# Substitutions in a minibinder against a resolvase

The starting design is a 91-residue helical minibinder that lays its first two helices against a cyanobacterial resolvase.

Target: MSFIAVIDPGRCKCGLLLVNLENTRVIHGQVLSSDCVEAQLQQWNQTSKLEQILIGDGTGSQTWKSQVGRWAPSTMLIPEKGTTLRARSRYWELWPVRGWQRLLPLGMRMPPVDLDAVAALVMLEDHLGIRFTWPGELPDFRVKTSLAR

Starting design: HHHLTESELRARIVEVFDEFFDRFLANGGDFEDFKLMFALYMLLNRFFSGEASAEELIEFWERNKDKIRRINRRLYELMEQLVELEKAKMQ

Here is the predicted structure of the unmutated complex.
């Protein structure tokens, strides 16, 4: 099994993603405060041995790479350019729009959630050239300020 | 007494817009109300995507909140909370 974590870094909040590369499925996606990210990676690594951590290459990315590098044998910076608009498009592919918003062009549709975890997915898919599935209902993407356990 | 996070406010605000516009498409309504609600919807879409500032949102809200209260009381209450959160961040 090949588990990869992906970080969309931010000053206050981050998107964080856990995938299984073997079956190209998202296992977990969440938005959490930046100070919870390392603890979440540690917790995931205990149950799903992380092969790699991928980090968006924005401001502060080298600090992130140093801070989380002990939780996987490989840690790499990947391009995050242009992910905001592509995350909106990808969101509606994952959880199709319903009701009146179907009449709007894509840029006018307002997602009900923060998209930081979807941005992490877009970075991963761009990097690997592989599309992932995200089974199930829309996750709770409210910013978590403490871990669920 | 509902102290909602920004994320929770966003989700509930989108829900109100979906209900309002679904009903408008099904039943019609006052076109001036539609225009104002759609203008707020579009501004919020820009705000949540980082393309509009909190100052822009607050200015629009202060000009229009009495009209919005008449159109949809629940949206008024949610927006009051969002604007208060955004004002607090500016300090």
């Amino acid at each position: 099994m090949s588990f990869i974590a992906v970080i969309d870094p931010g000053r206050c909040k981050c998107g964080l993603l856990l995938v299984n590369l073997e079956n190209t499925r998202v296992i977990h996606g969440q938005v959490l405060s930046s100070d919870c990210v390392e603890a979440q990676l540690q917790q995931w690594n205990q149950t799903s041995k992380l092969e790699q951590i991928l980090i968006g290459d924005g401001t502060g990315s080298q600090t992130w790479k140093s801070q989380v590098g002990r939780w996987a044998p490989s840690t790499m910076l990947i391009p995050e350019k242009g992910t905001t608009l592509r995350a909106r498009s990808r969101y509606w592919e994952l959880w199709p729009v319903r009701g009146w918003q179907r009449l709007l062009p894509l840029g006018m549709r307002m997602p009900p959630v923060d998209l930081d975890a979807v941005a992490a997915l877009v970075m991963l898919e761009d990097h690997l050239g592989i599309r992932f599935t995200w089974p199930g209902e829309l996750p709770d993407f409210r910013v978590k300020t403490s871990l669920a356990r | 007494h509902h102290h909602l996070t920004e994320s929770e406010l966003r989700a509930r605000i989108v829900e109100v817009f979906d209900e309002f516009f679904d009903r408008f498409l099904a039943n019609g309504g006052d076109f001036e109300d539609f225009k104002l609600m759609f203008a707020l919807y579009m501004l919020l879409n820009r705000f949540f995507s980082g393309e509009a500032s909190a100052e822009e949102l607050i200015e629009f809200w202060e000009r229009n909140k009495d009209k919005i209260r008449r159109i949809n009381r629940r949206l008024y209450e949610l927006m009051e909370q969002l604007v208060e959160l955004e004002k607090a961040k500016m300090q």

The binder's Phe21, Leu25, Phe38 and Tyr41 gather around target Trp100, while its Val14, Tyr41, Leu44, Asn45 and Phe48 meet target Met110. Binder Arg10 and Asp18 add polar contacts.

All structures here are models, and every effect on binding is a computed estimate that no experiment has checked. Each design is compared with the reference, the best one so far.

## E8W

Q: What is E8W likely to do to binding?

A: Likely diminish it greatly. Glu8, on helix 1, packs against target Arg142 and forms a salt bridge with it. Tryptophan only grazes that arginine, and binder Ser7 loses its packing there too. A bulky, neutral ring seems ill-suited to this charged spot.

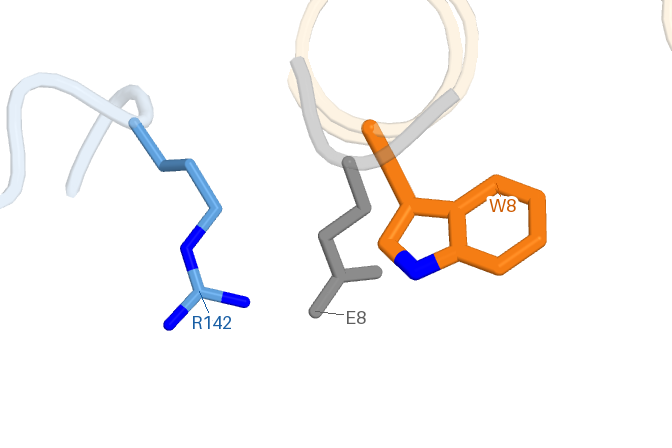
E8W beside target Arg142, with the old side chain gray, the new one orange and target residues blue. Dashes in these pictures mark polar contacts in a single prediction; the text counts only contacts that most of the models share.

## F38W

Q: Claim: the F38W design binds better than the reference. Agree or disagree?

A: Disagree; it is predicted to bind far worse. On helix 2, tryptophan keeps phenylalanine's contacts with target Trp100 and Leu104 and adds Met108, but binder Tyr41 loses its hydrogen bond to target Gln101. The larger ring may crowd its neighbors.

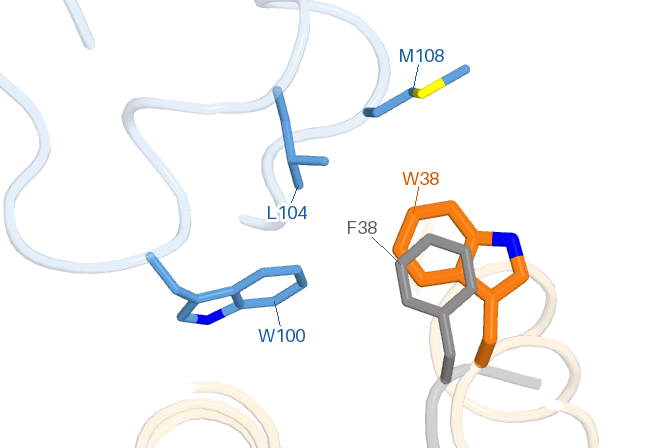
F38W with target Trp100, Leu104 and Met108.

## D18N, F21I and L44F

Q: Would swapping the reference for this triple substitution improve our hit?

A: No, it is a large predicted setback. In the reference, Asp18 hydrogen-bonds to target Trp100 and Gln101, Phe21 rests on Trp100, and Leu44 meets target Met110. The new design cannot be placed reliably, and no single substitution can be blamed.

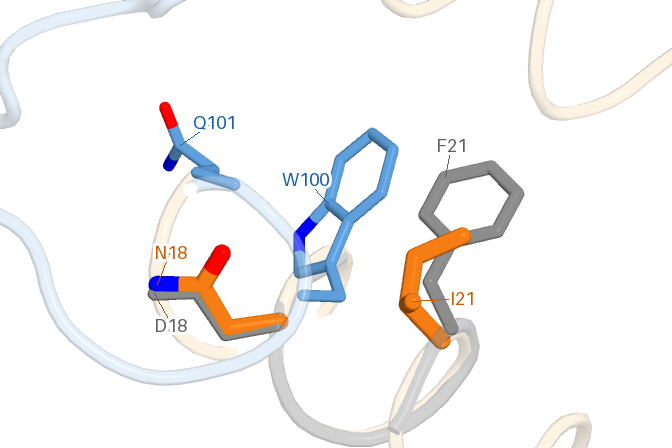
D18N and F21I, laid onto the earlier pose, with target Trp100 and Gln101.

## F21V

Q: Suppose F21V is introduced. What happens to binding?

A: It probably weakens sharply. Valine still touches target Trp100, but its helix 1 neighbors let go: Asp18 of target Gln101, Asp22 of the Trp100 backbone, and Leu25 of Trp100. The phenylalanine ring apparently supports the whole patch.

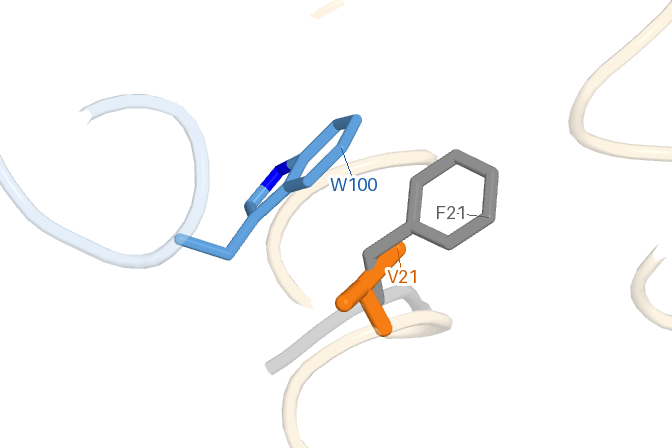
F21V against target Trp100.

## F17L

Q: How is F17L likely to affect binding?

A: It likely enhances it, and this design becomes the reference. Either side chain at this helix 1 position only brushes target Trp100 and Met110. However, binder Phe38 shifts from target Leu104 to Met108, and binder Tyr41 gains packing on target Gln101. The smaller leucine may let its neighbors settle.

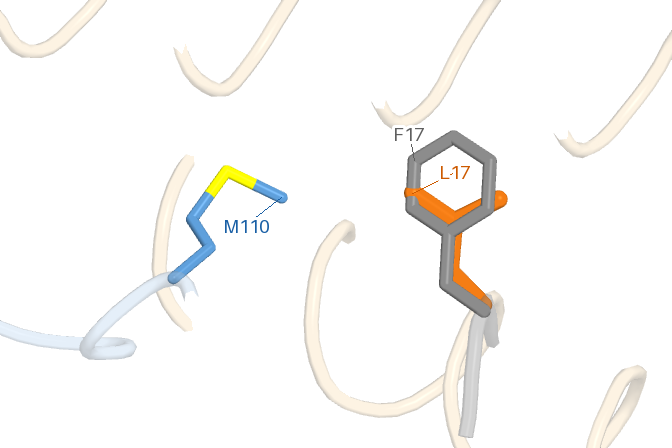
F17L near target Met110.

## S49D

Q: Claim: S49D makes a better binder. Agree or disagree?

A: Disagree; predicted binding is much worse. Ser49, on helix 2, hardly reaches target Arg88, whereas aspartate forms a salt bridge with it. Binder Tyr41 loses its packing on target Gln101, but other contacts are gained, so the contacts do not explain the drop.

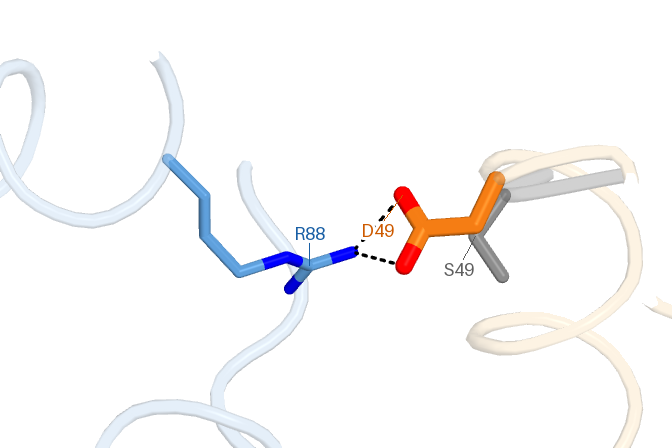
S49D beside target Arg88.

## Y41H

Q: Would adopting Y41H improve our hit?

A: Yes, it is a predicted improvement, and it joins F17L in the reference. On helix 2, histidine keeps tyrosine's packing on target Trp100, Leu104 and Met110 and its hydrogen bond to the Met108 backbone. It gives up Gln101 and the bond to the Met110 backbone. A compact polar ring may simply fit better.

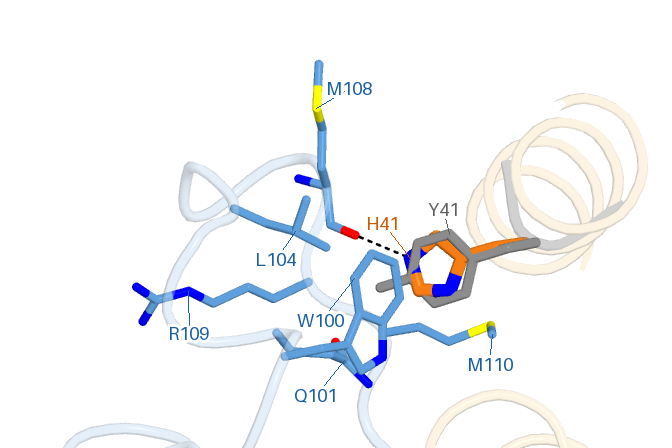
Y41H among target Trp100, Gln101, Leu104, Met108 and Met110.

## H41N

Q: Suppose H41N comes next. What happens to binding?

A: It is expected to weaken greatly. Asparagine touches only target Trp100, losing Leu104, Met110 and the bond to the Met108 backbone. Taken with tyrosine and histidine, this suggests the site needs a ring to span its hydrophobic surfaces.

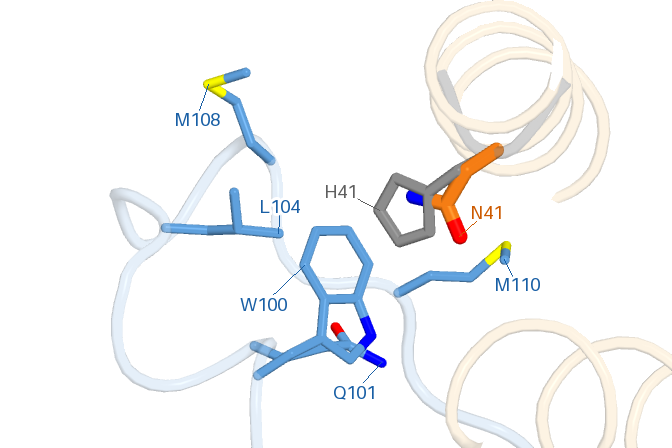
H41N with target Trp100, Leu104, Met108 and Met110.

## S7N

Q: What is S7N likely to do to binding?

A: Likely diminish it. Near the start of helix 1, asparagine keeps serine's packing on target Arg142 and adds a hydrogen bond to the target Phe141 backbone. But binder Arg10 loses its salt bridge to target Asp114, which may outweigh the gain.

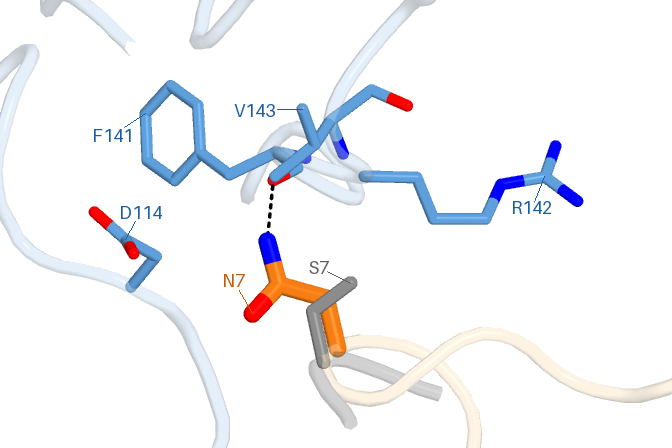
S7N near target Asp114, Phe141 and Arg142.

## A11P, R12L and E59A

Q: Claim: this trio beats the reference. Agree or disagree?

A: Agree; it is predicted to bind better, and all three carry forward. Pro11, on helix 1, loses alanine's backbone hydrogen bond with target Pro112 and only skims that residue. Position 12, and position 59 on helix 3, make no lasting target contact before or after. Binder Ser7 gains packing on target Val143, while Glu8 loses its salt bridge to target Arg142, so that bridge appears dispensable. The gain cannot be assigned to one substitution.

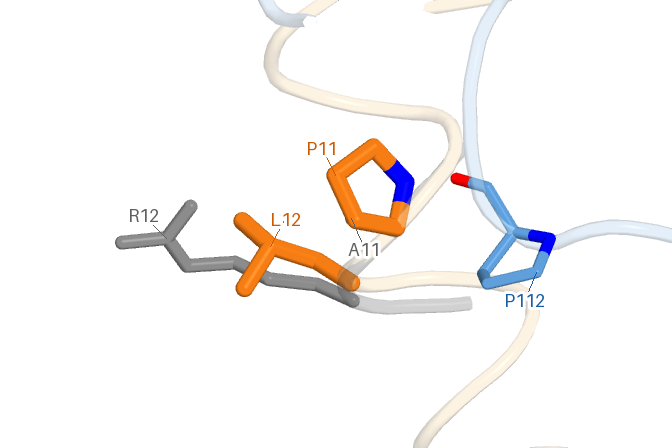
A11P and R12L near target Pro112.

## R10E

Q: Would switching to R10E improve our hit?

A: No, the models show a large setback. From helix 1, Arg10 hydrogen-bonds to the backbone of target Pro111 and Val113, packs on Pro112 and Val113, and pairs with Asp114. Glutamate loses all this and merely brushes target Arg88. The pose shifts, and binder Ser7 loses target Arg142 and Val143. A negative charge presumably cannot serve a loop presenting carbonyl oxygens and an aspartate.

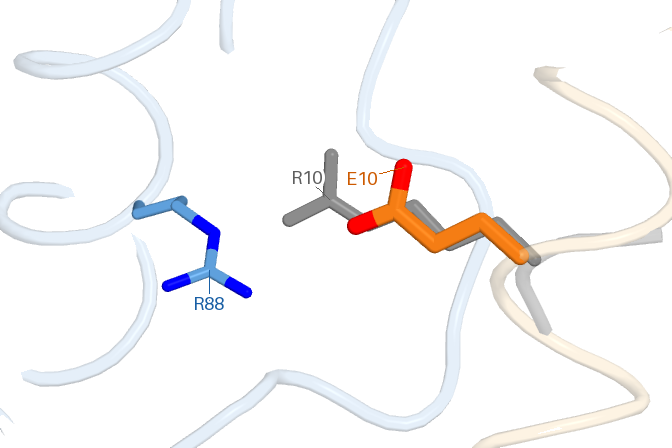
R10E near target Arg88, with the old binder laid onto the new pose.

## N45Q

Q: Suppose we introduce N45Q. What happens to binding?

A: Probably little changes, and the reference stays. On helix 2, glutamine keeps asparagine's hydrogen bond to the target Gly107 backbone and its packing on Met110. The bond to target Arg88 disappears, apparently at little cost.

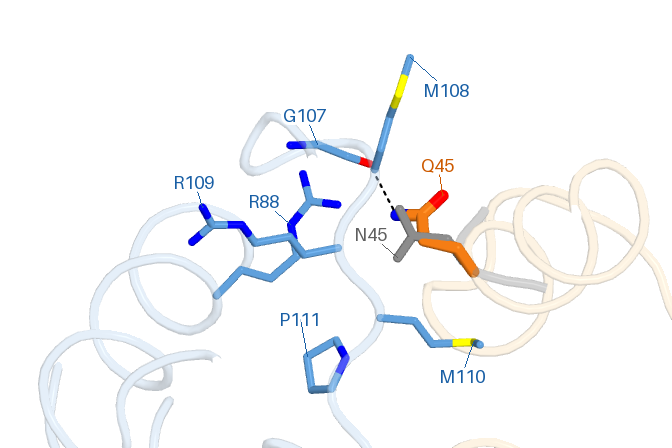
N45Q with target Arg88, Gly107 and Met110.

## L25I

Q: What is L25I likely to do to binding?

A: Likely almost nothing, so Leu25 remains. Isoleucine keeps target Trp100 but loses Leu103, and binder His41 slips off target Leu104. This part of helix 1 seems to accept either hydrophobic shape.

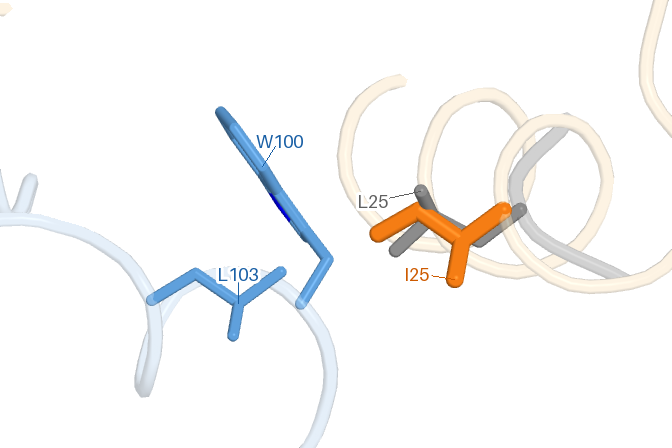
L25I beside target Trp100 and Leu103.

## D18Y

Q: Claim: D18Y binds better than the reference. Agree or disagree?

A: Disagree; it is expected to bind far worse. Tyrosine packs on target Trp100 and Gln101 and still hydrogen-bonds to Gln101, but lacks aspartate's bond to Trp100. Binder His41 also loses target Leu104. A short polar side chain probably suits this position better than a large ring.

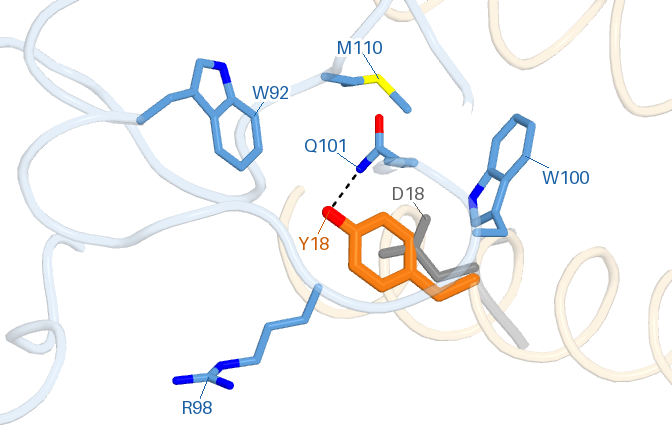
D18Y with target Trp92, Arg98, Trp100, Gln101 and Met110.

## D18L, F21Y and N45L

Q: Would trading the reference for this design improve our hit?

A: No, it is a major predicted setback, with no dependable pose. The leucine side chains cannot make the hydrogen bonds of Asp18 to target Trp100 and Gln101, or of Asn45 to target Arg88 and Gly107. Tyr21 adds a hydroxyl to the ring that met Trp100. Any of these might contribute.

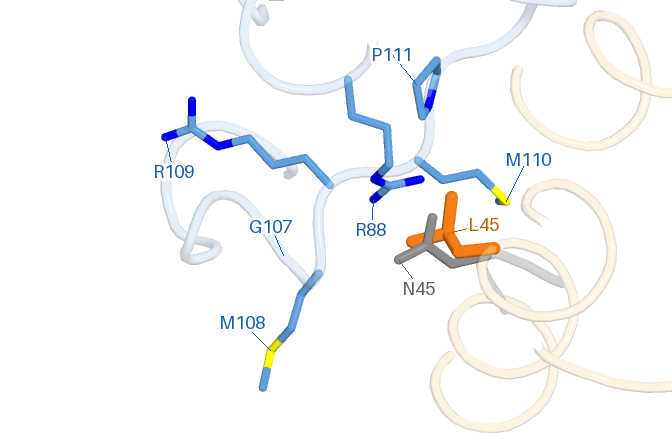
N45L, laid onto the earlier pose, with target Arg88, Gly107 and Met110.

## D18N

Q: Suppose D18N is introduced alone. What happens to binding?

A: Probably very little, and Asp18 is kept. Asparagine preserves the packing on target Trp100 and the hydrogen bonds to Trp100 and Gln101, so shape and hydrogen bonding seem to matter more than charge. This points to F21I, L44F or the combination in the earlier triple, although the reference has since changed.

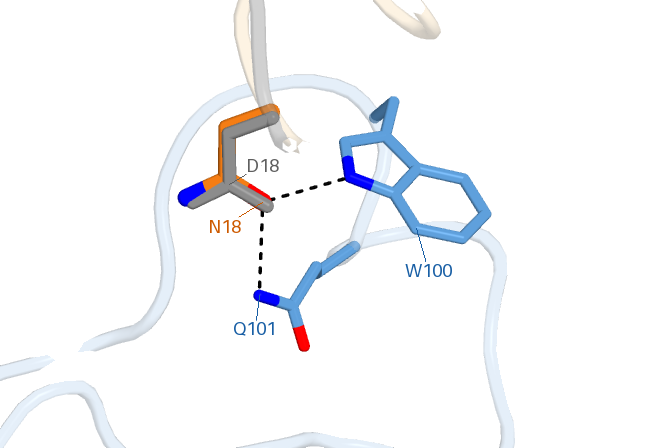
D18N with target Trp100 and Gln101.

## What this target wants

The best design carries A11P, R12L, F17L, Y41H and E59A. It is predicted to bind far better than the start, with a confidently modeled interface.

Final design: HHHLTESELRPLIVEVLDEFFDRFLANGGDFEDFKLMFALHMLLNRFFSGEASAEELIAFWERNKDKIRRINRRLYELMEQLVELEKAKMQ

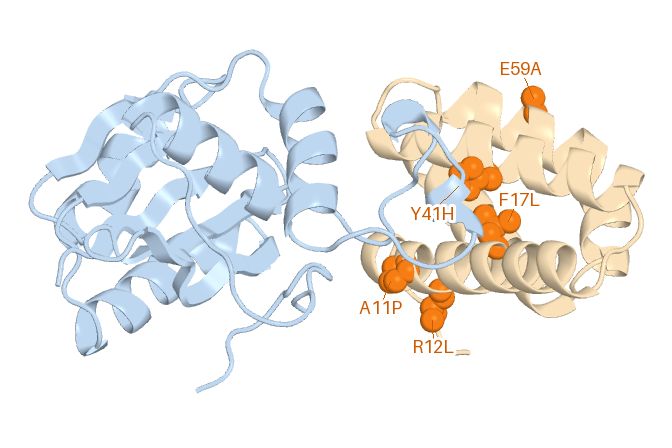
The final complex, with the target pale blue, the binder pale orange and side chains that differ from the start as orange spheres.

The predictions favor a hydrophobic cradle for target Trp100: phenylalanine at binder positions 21 and 38, leucine or isoleucine at 25, and leucine rather than phenylalanine just behind at 17. Position 41 does best with a compact ring, histidine, linking target Trp100, Leu104 and Met110. Binder Val14, Leu44 and Phe48 also cover Met110, though none is tested alone.

For polar contacts, the models favor arginine at binder position 10 facing target Asp114 and the nearby backbone, serine at 7, aspartate or asparagine at 18, and asparagine or glutamine at 45.

They disfavor reversing the charge at 10, shrinking 21 to valine or 41 to asparagine, and placing bulkier rings at 8, 18 or 38. An added contact is not enough by itself: Asp49 gains a salt bridge and Asn7 a hydrogen bond, yet both lower predicted binding.